# Designing a minibinder against a VapC family toxin

The target is a type II toxin-antitoxin system VapC family toxin from Nostocales.

Target sequence: MSDERLFLDTVFIQALLNKRDQYHALARAFLPRVRAAAEVWVTEAVLVEVGNALSAVNRPTAVQFIQQCYNTANLKVVAVDTLLLNRALQLYSDSYLAPLWINHKLVKKSVKL

Starting binder sequence: MSFAEKAFEKFLKFLELVANIPNKEELVKEVSKFLEKIDKMAEEEKSELARSGASSLEAAEASELPEKLRSRALSLLLQLYIIKEQ

A model of the two together, with the target as the first chain:
């Protein structure tokens, strides 16, 4: 239905910020959707990851992007503290994708059949 | 459109989809669906490269994006839980 929210992942951000990225053109083509979204969400963990990934390629651009995230009206940056992280980790641990891993393993084993 | 570009487009649409899912069980289901889709696309590409006589380097390069996107989808689940629990 209406996609009022978007999440920014490191792979998308890297593609957007690096003109030499194989997916740069696709990331730029997606940018109008990011601009039109009511809310665009990113965590500080992702922002740190971006800083690490671009540290050798274009550190000034990474800094500018990260700082701009805090000054962009539709962009919501989630600060990550220890209590929040621990709650998220509990949910993450409980959501172990055992059915998916089991299905992947079964598919490989059944190839012999 | 290349295999890699198709996979990356699927990932972008996935980012949009999951941001709008409020229910934890539905979110895990959609992550699982995405992982299955990427795995299927990767297996089809490997088969196509094998038929075309691609080198082991070309095959390894074709696996890089699916492995990266699988890792990102799993990491995304944690990031979405951080957002939901704030």
């Amino acid at each position: 239905m209406s996609d009022e929210r978007l999440f920014l992942d490191t792979v998308f951000i890297q593609a957007l910020l690096n003109k030499r990225d194989q997916y740069h053109a696709l990331a730029r083509a997606f940018l109008p959707r990011v601009r039109a979204a009511a809310e665009v969400w990113v965590t500080e963990a992702v922002l740190v990851e971006v800083g690490n990934a671009l540290s050798a390629v274009n550190r000034p651009t990474a800094v500018q992007f990260i700082q701009q995230c805090y000054n962009t009206a539709n962009l919501k940056v989630v600060a990550v503290d220890t209590l929040l992280l621990n709650r998220a980790l509990q949910l993450y641990s409980d959501s172990y994708l055992a059915p998916l891993w089991i299905n992947h393993k079964l598919v490989k084993k059944s190839v012999k059949l | 459109m290349s295999f890699a570009e198709k996979a990356f487009e699927k990932f972008l649409k996935f980012l949009e989809l999951v941001a709008n899912i409020p229910n934890k069980e539905e979110l895990v289901k959609e992550v699982s669906k995405f992982l299955e889709k990427i795995d299927k696309m990767a297996e089809e590409e490997k088969s196509e490269l094998a038929r075309s006589g691609a080198s082991s380097l070309e095959a390894a390069e074709a696996s890089e994006l699916p492995e990266k996107l699988r890792s990102r989808a799993l990491s995304l689940l944690l990031q979405l839980y951080i957002i939901k629990e704030q």

All structures and effects on binding described here are computed, not measured.

## Candidate 1: L12Q, N20L, R70H, E85Y

These mutations are predicted to impair binding severely. In the starting binder, L12 on helix 1 packs against target F12 and F30, N20 hydrogen-bonds to the backbone of target R5, and E85 forms a salt bridge with target R87. The replacements suit these roles poorly, but with no reliable pose for the candidate, the cause is uncertain.

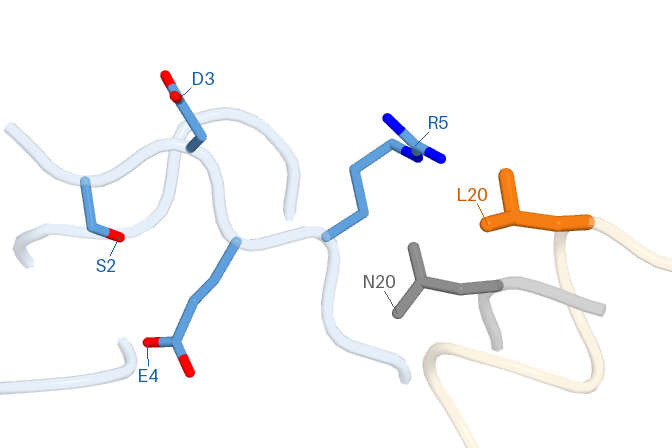
N20L beside target S2, D3, E4 and R5, with the old side chain gray, the new one orange and target residues blue. The close-ups each come from a single predicted structure, whose polar contacts are dashed; some don't hold up in repeat predictions, and the text doesn't count them.

## Candidate 2: S32K, L78A, L80M, Y81L

The predicted effect is strongly negative, and no dependable pose emerges. On binder helix 3, L78 and Y81 originally cover the target helix bearing A88 and Y92, while L80 rests on target F7. Shrinking L78 and Y81 probably removes useful nonpolar packing.

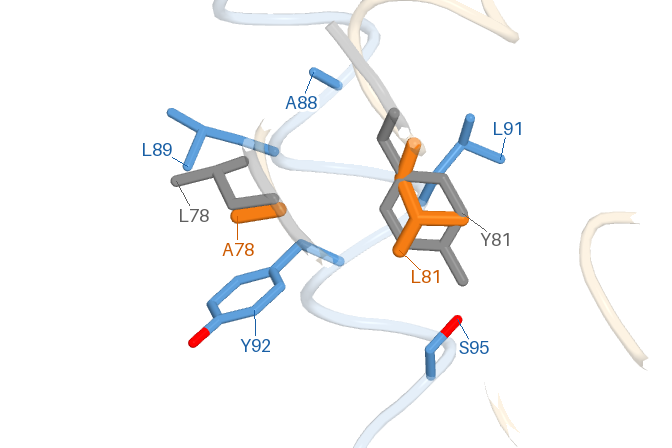
Y81L and L78A, overlaid on the starting pose, with target A88, L89, L91, Y92 and S95.

## Candidate 3: E16V, S32N, K46V, A50K

This combination is predicted to improve binding greatly. Binder E16 formed a salt bridge with target R33 but sat near the like charge of target D3. Valine removes that likely repulsion and packs against target L6, F30 and R33.

On binder helix 2, S32 only grazed target L97, whereas N32 hydrogen-bonds to the backbone of target Y96 and A98. Binder V46 gains packing on target L106, and K50 makes little contact. Their individual contributions are unresolved, and all four mutations carry forward in the new running best.

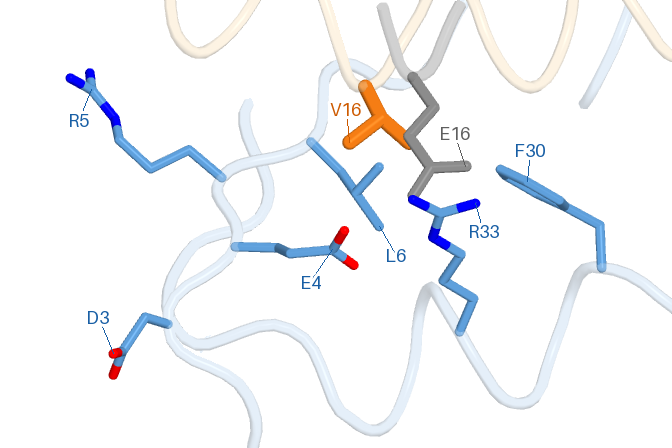
E16V with target D3, E4, R5, L6, F30 and R33.

## Candidate 4: K24W, N32M, L76R, I82W

This candidate is a much poorer predicted binder than the running best and cannot be placed confidently. Methionine lacks the amide with which binder N32 holds the target backbone. Tryptophan may also overfill the space that binder I82 occupies among target T43, V80, L84 and A88.

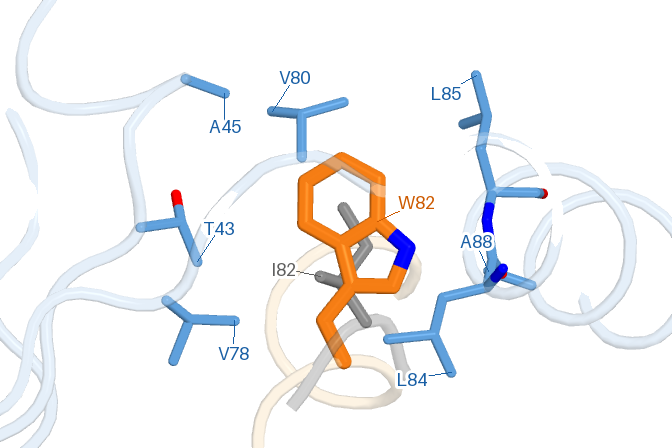
I82W with target T43, A45, V78, V80, L84, L85 and A88.

## Candidate 5: D39W, A42M, E85M, Q86F

The modelled interface deteriorates. Binder D39 hydrogen-bonded to the backbone of target W101 and I102; tryptophan instead lies against target H104 and V107. Binder M42 loses alanine's contact with target I102, and M85 gives up the salt bridge to target R87. The new nonpolar contacts apparently do not compensate.

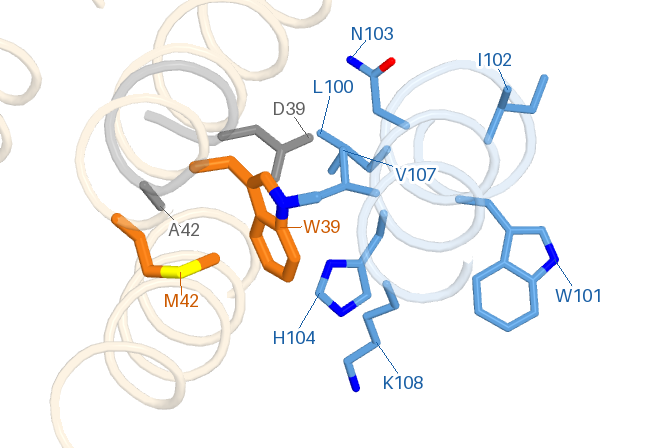
D39W and A42M with target L100, W101, I102, N103, H104, V107 and K108.

## Candidate 6: L35R, A59R, L77N, I82L

The set is predicted to be highly deleterious. Locally it looks acceptable: binder R35 reaches target L97, N77 hydrogen-bonds to target S95, and L82 keeps isoleucine's partners while adding target L85. Binder N32 loses its bond to target Y96, but the contacts hardly explain so large a decline.

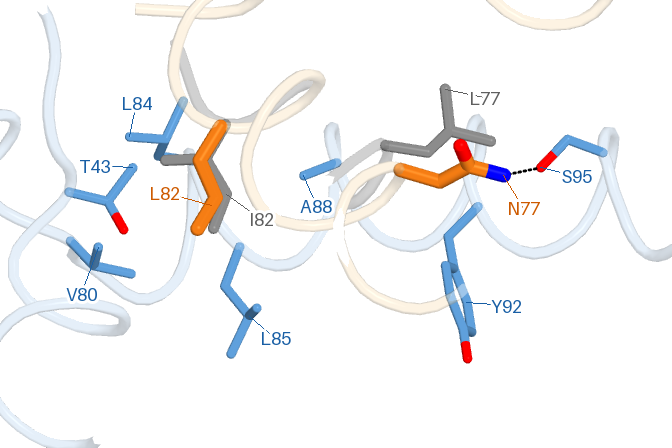
I82L and L77N with target T43, V80, L84, L85, A88, Y92 and S95.

## Candidate 7: L12I, L15I, Y81H

Despite their modest chemistry, these mutations are predicted to impair binding sharply. Both isoleucines retain the leucines' contacts on binder helix 1. Binder H81 still packs against target A88, L91 and Y92 but lacks tyrosine's hydrogen bond to target S95. Binder R72 also loses its salt bridge to target D9, so the cause may be distributed.

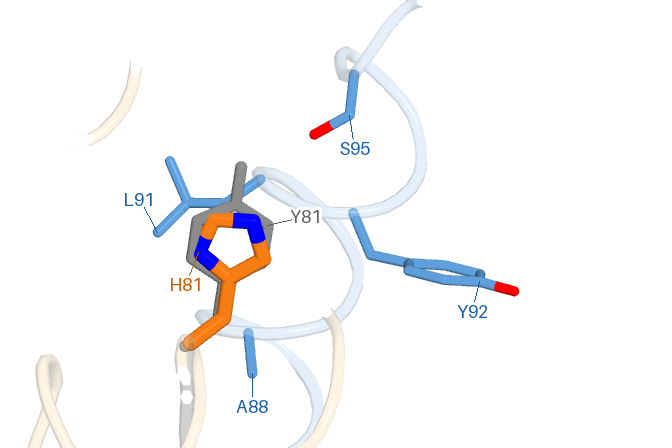
Y81H with target A88, L91, Y92 and S95.

## Candidate 8: F8N, V16N, A42R, R72N

The predicted effect is strongly negative, with no trustworthy pose. Asparagine plausibly suits neither the surface of target V11, Y23 and L26, covered by binder F8, nor the largely nonpolar site of binder V16. It also cannot replace the salt bridges from binder R72 to target D9 and E49.

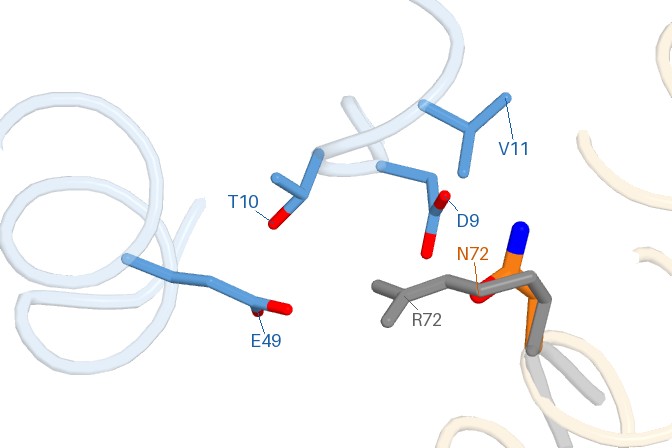
R72N, overlaid on the running best's pose, with target D9, T10, V11 and E49.

## Candidate 9: A19G, D39Q, L76V

These mutations are predicted to be beneficial. On binder helix 2, the longer Q39 keeps aspartate's backbone hydrogen bonds to target W101 and I102 and also reaches target P99. Nearby, binder E36, K40 and E43 gain contacts with target W101.

Binder V76 keeps leucine's packing on target F7 and adds target D9, while G19 gives up most of alanine's contact with target R5 and L6. A better hold on the target loop may explain the gain, though no mutation is isolated. All three carry forward in the new running best.

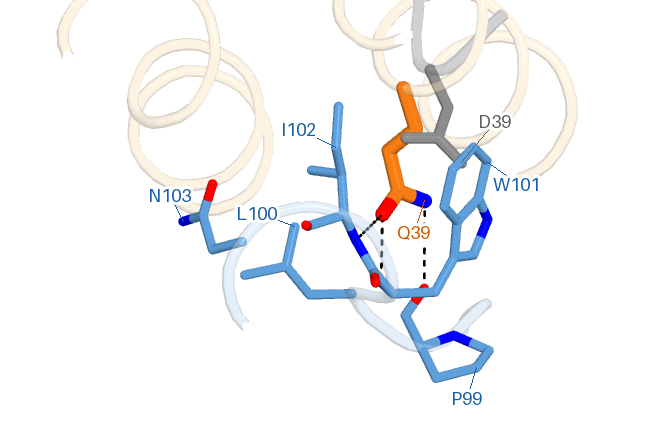
D39Q with target P99, L100, W101, I102 and N103.

## Candidate 10: F11H, N32H, E64Q

The modelled interface deteriorates markedly. Binder H11 gains a hydrogen bond to target D9, but H32 keeps asparagine's bond to target Y96 while losing the one to A98. Binder Q39 also releases target P99, suggesting a looser grip along this loop.

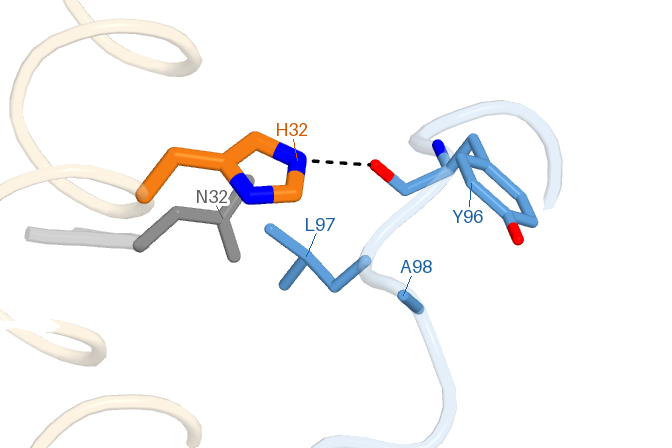
N32H with target Y96, L97 and A98.

## Candidate 11: Q39N, R70V, Q86H

This candidate is a poorer predicted binder. The shorter binder N39 retains the backbone hydrogen bond to target I102 but loses those to P99 and W101. Binder V70 packs on target W101 but cannot reproduce arginine's bond to the backbone of target A98. Extra packing by H86 at the binder's end seems insufficient to offset these changes.

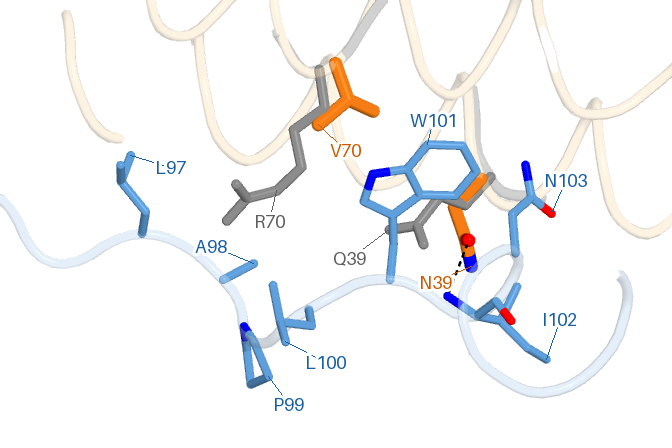
Q39N and R70V with target L97, A98, P99, L100, W101, I102 and N103.

## Candidate 12: E5P, V16I, L78F, Y81V

The combination is predicted to impair binding substantially. Binder I16 and F78 retain their predecessors' partners. Binder V81, however, loses target Y92 and S95, and P5 only brushes target Y23 and L26. Proline may additionally disturb binder helix 1.

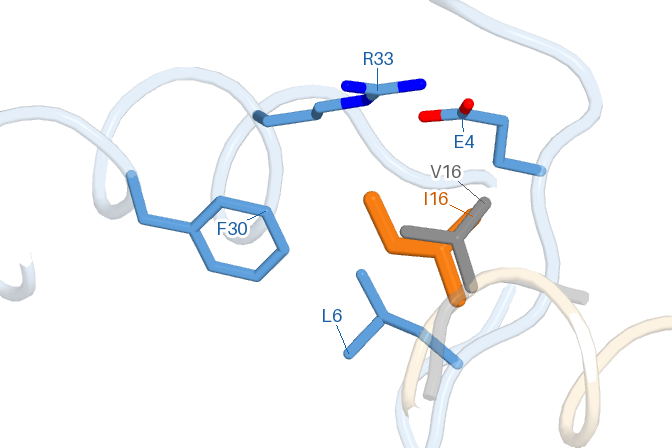
V16I with target E4, L6, F30 and R33.

## Candidate 13: E5P, N20K, R72A, Y81F

The predicted effect is negative. Binder F81 preserves the aromatic packing but has no hydroxyl for target S95. Binder K20 loses the backbone bond to target R5, and A72 loses the salt bridges to target D9 and E49. These polar losses are a plausible cause, alongside reduced packing by binder P5.

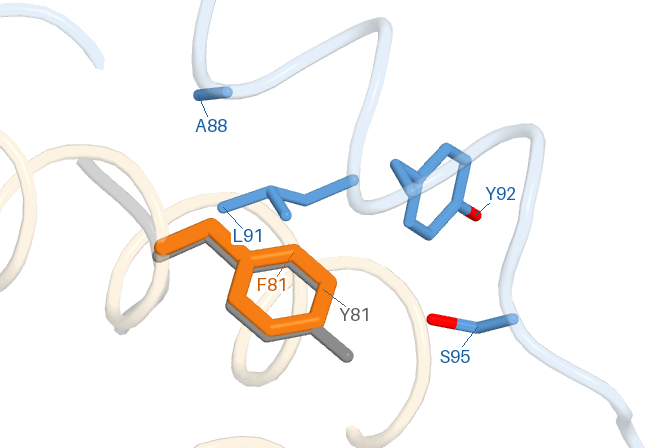
Y81F with target A88, L91, Y92 and S95.

## Candidate 14: Q39E, R70I, I83Y

These mutations are predicted to be strongly deleterious. Binder E39 trades glutamine's bonds to target P99, W101 and I102 for one to the backbone of target N103, and I70 loses target A98 and L100. Binder Y83 gains hydrogen bonds to target R5 and E39 but abandons target F7 and T43, perhaps because it fits that strand surface less well than isoleucine.

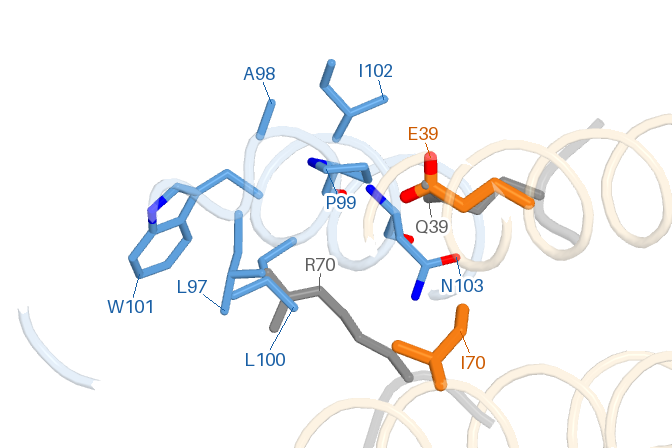
Q39E and R70I with target L97, A98, P99, L100, W101, I102 and N103.

## Candidate 15: N20F, P66Q, R72Q, Y81W

The modelled interface deteriorates greatly, although binder W81 keeps tyrosine's packing and its hydrogen bond to target S95. Binder Q72 replaces the salt bridges with hydrogen bonds to target D9 and T10, F20 loses the bond to target R5, and Q66 leaves target I102. Preserving the S95 bond is evidently not enough.

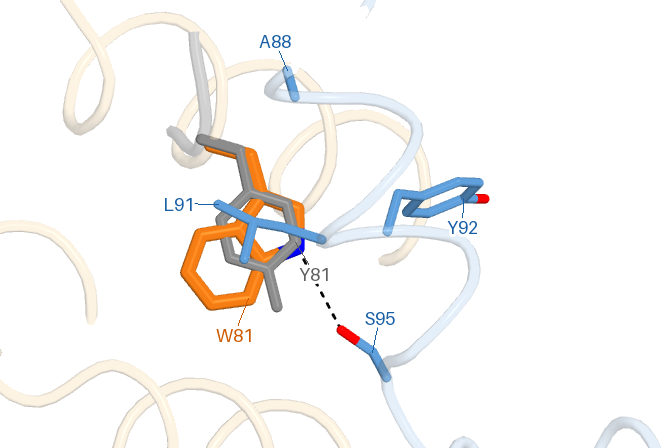
Y81W with target A88, L91, Y92 and S95.

## Candidate 16: G19A, Q39D, R70I, L74H

This set is predicted to be about neutral, so the running best stands. Binder A19 regains packing on target R5 and L6, while D39 bonds to the backbone of target W101 and I102 but not P99. Binder I70 packs on target L100 and I102, and H74 loses target Y92.

Gains and losses may cancel. Since R70I is tolerated here, it is unlikely to explain candidate 14 alone.

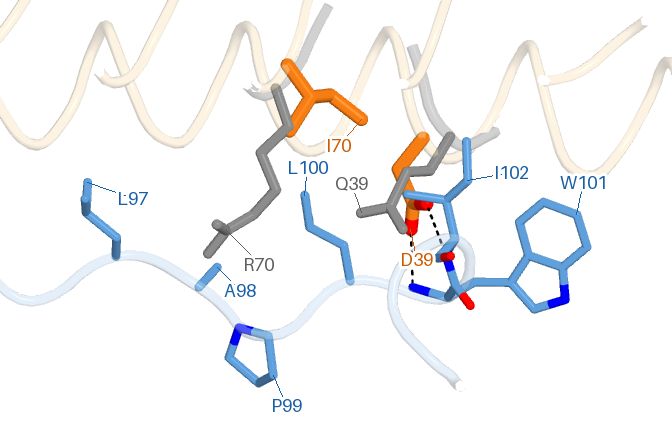
Q39D and R70I with target L97, A98, P99, L100, W101 and I102.

## Candidate 17: E9D, A60L, E85A

The result is a poorer predicted binder. Binder positions 9 and 60 make little contact before or after. At the end of binder helix 3, A85 still touches target R87 but loses the salt bridge and the packing on target L91. This may contribute, as may the bonds that binder Q39 loses to target P99 and I102.

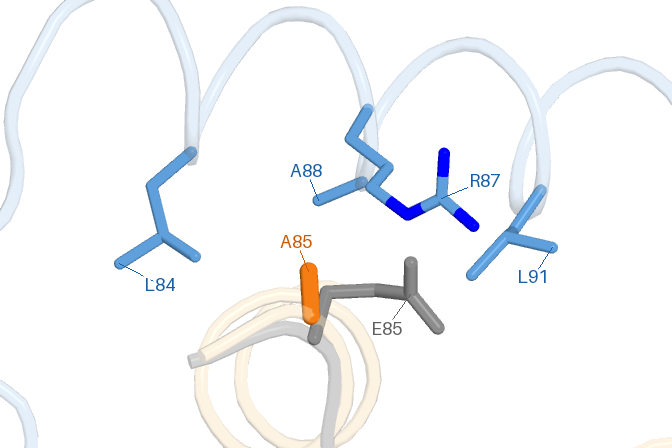
E85A with target L84, R87, A88 and L91.

## Candidate 18: F8R, L12F, Y81H

These mutations are predicted to impair binding severely. Binder R8 keeps target Y23 but loses V11 and L26, consistent with a charge being unsuited to that nonpolar patch. Binder F12 adds contact with target L26, while H81 again lacks the bond to target S95.

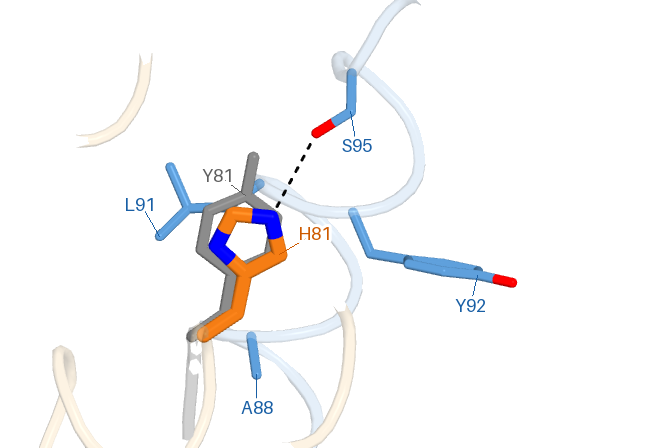
Y81H with target A88, L91, Y92 and S95.

## What the predictions favor

Candidate 9 is the best overall, combining E16V, A19G, S32N, D39Q, K46V, A50K and L76V. It is a much better predicted binder than the starting design, with a confidently modelled interface.

Final binder sequence: MSFAEKAFEKFLKFLVLVGNIPNKEELVKEVNKFLEKIQKMAEEEVSELKRSGASSLEAAEASELPEKLRSRALSVLLQLYIIKEQ

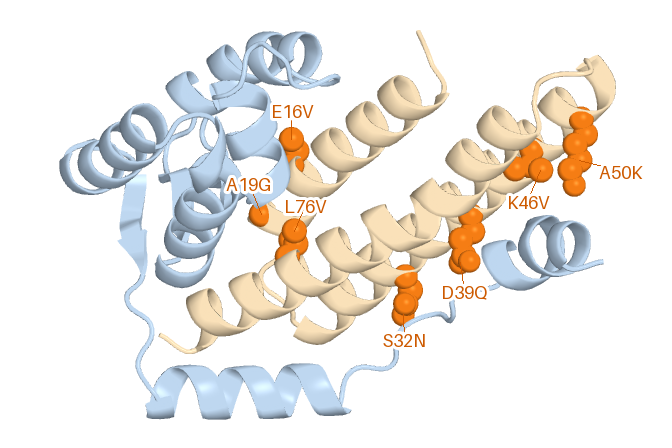
The final complex, with the target pale blue, the binder pale orange and side chains that differ from the start as orange spheres.

Because mutations came in groups, preferences at single positions are inferences. On binder helix 1, the predictions favor nonpolar F8, L12 and V16 against the target surface around V11, L26 and F30, with binder N20 bonding to the backbone of target R5.

On binder helix 2, they favor polar side chains that reach the backbone of the target loop from Y96 to I102: asparagine at 32 and glutamine at 39, where aspartate also appears workable.

On binder helix 3, they favor nonpolar V76, L80 and I83 against target F7, and L78, Y81 and I82 around target A88. Complementary charges flank this packing, with binder R72 facing target D9 and E49, and binder E85 facing target R87.

The predictions argue against polar replacements at binder position 8, an acid at 16, bulky residues at 32, 39, 82 or 83, and removing the charge at 72 or 85. They also favor keeping binder Y81, since every candidate that replaces it is a poorer predicted binder.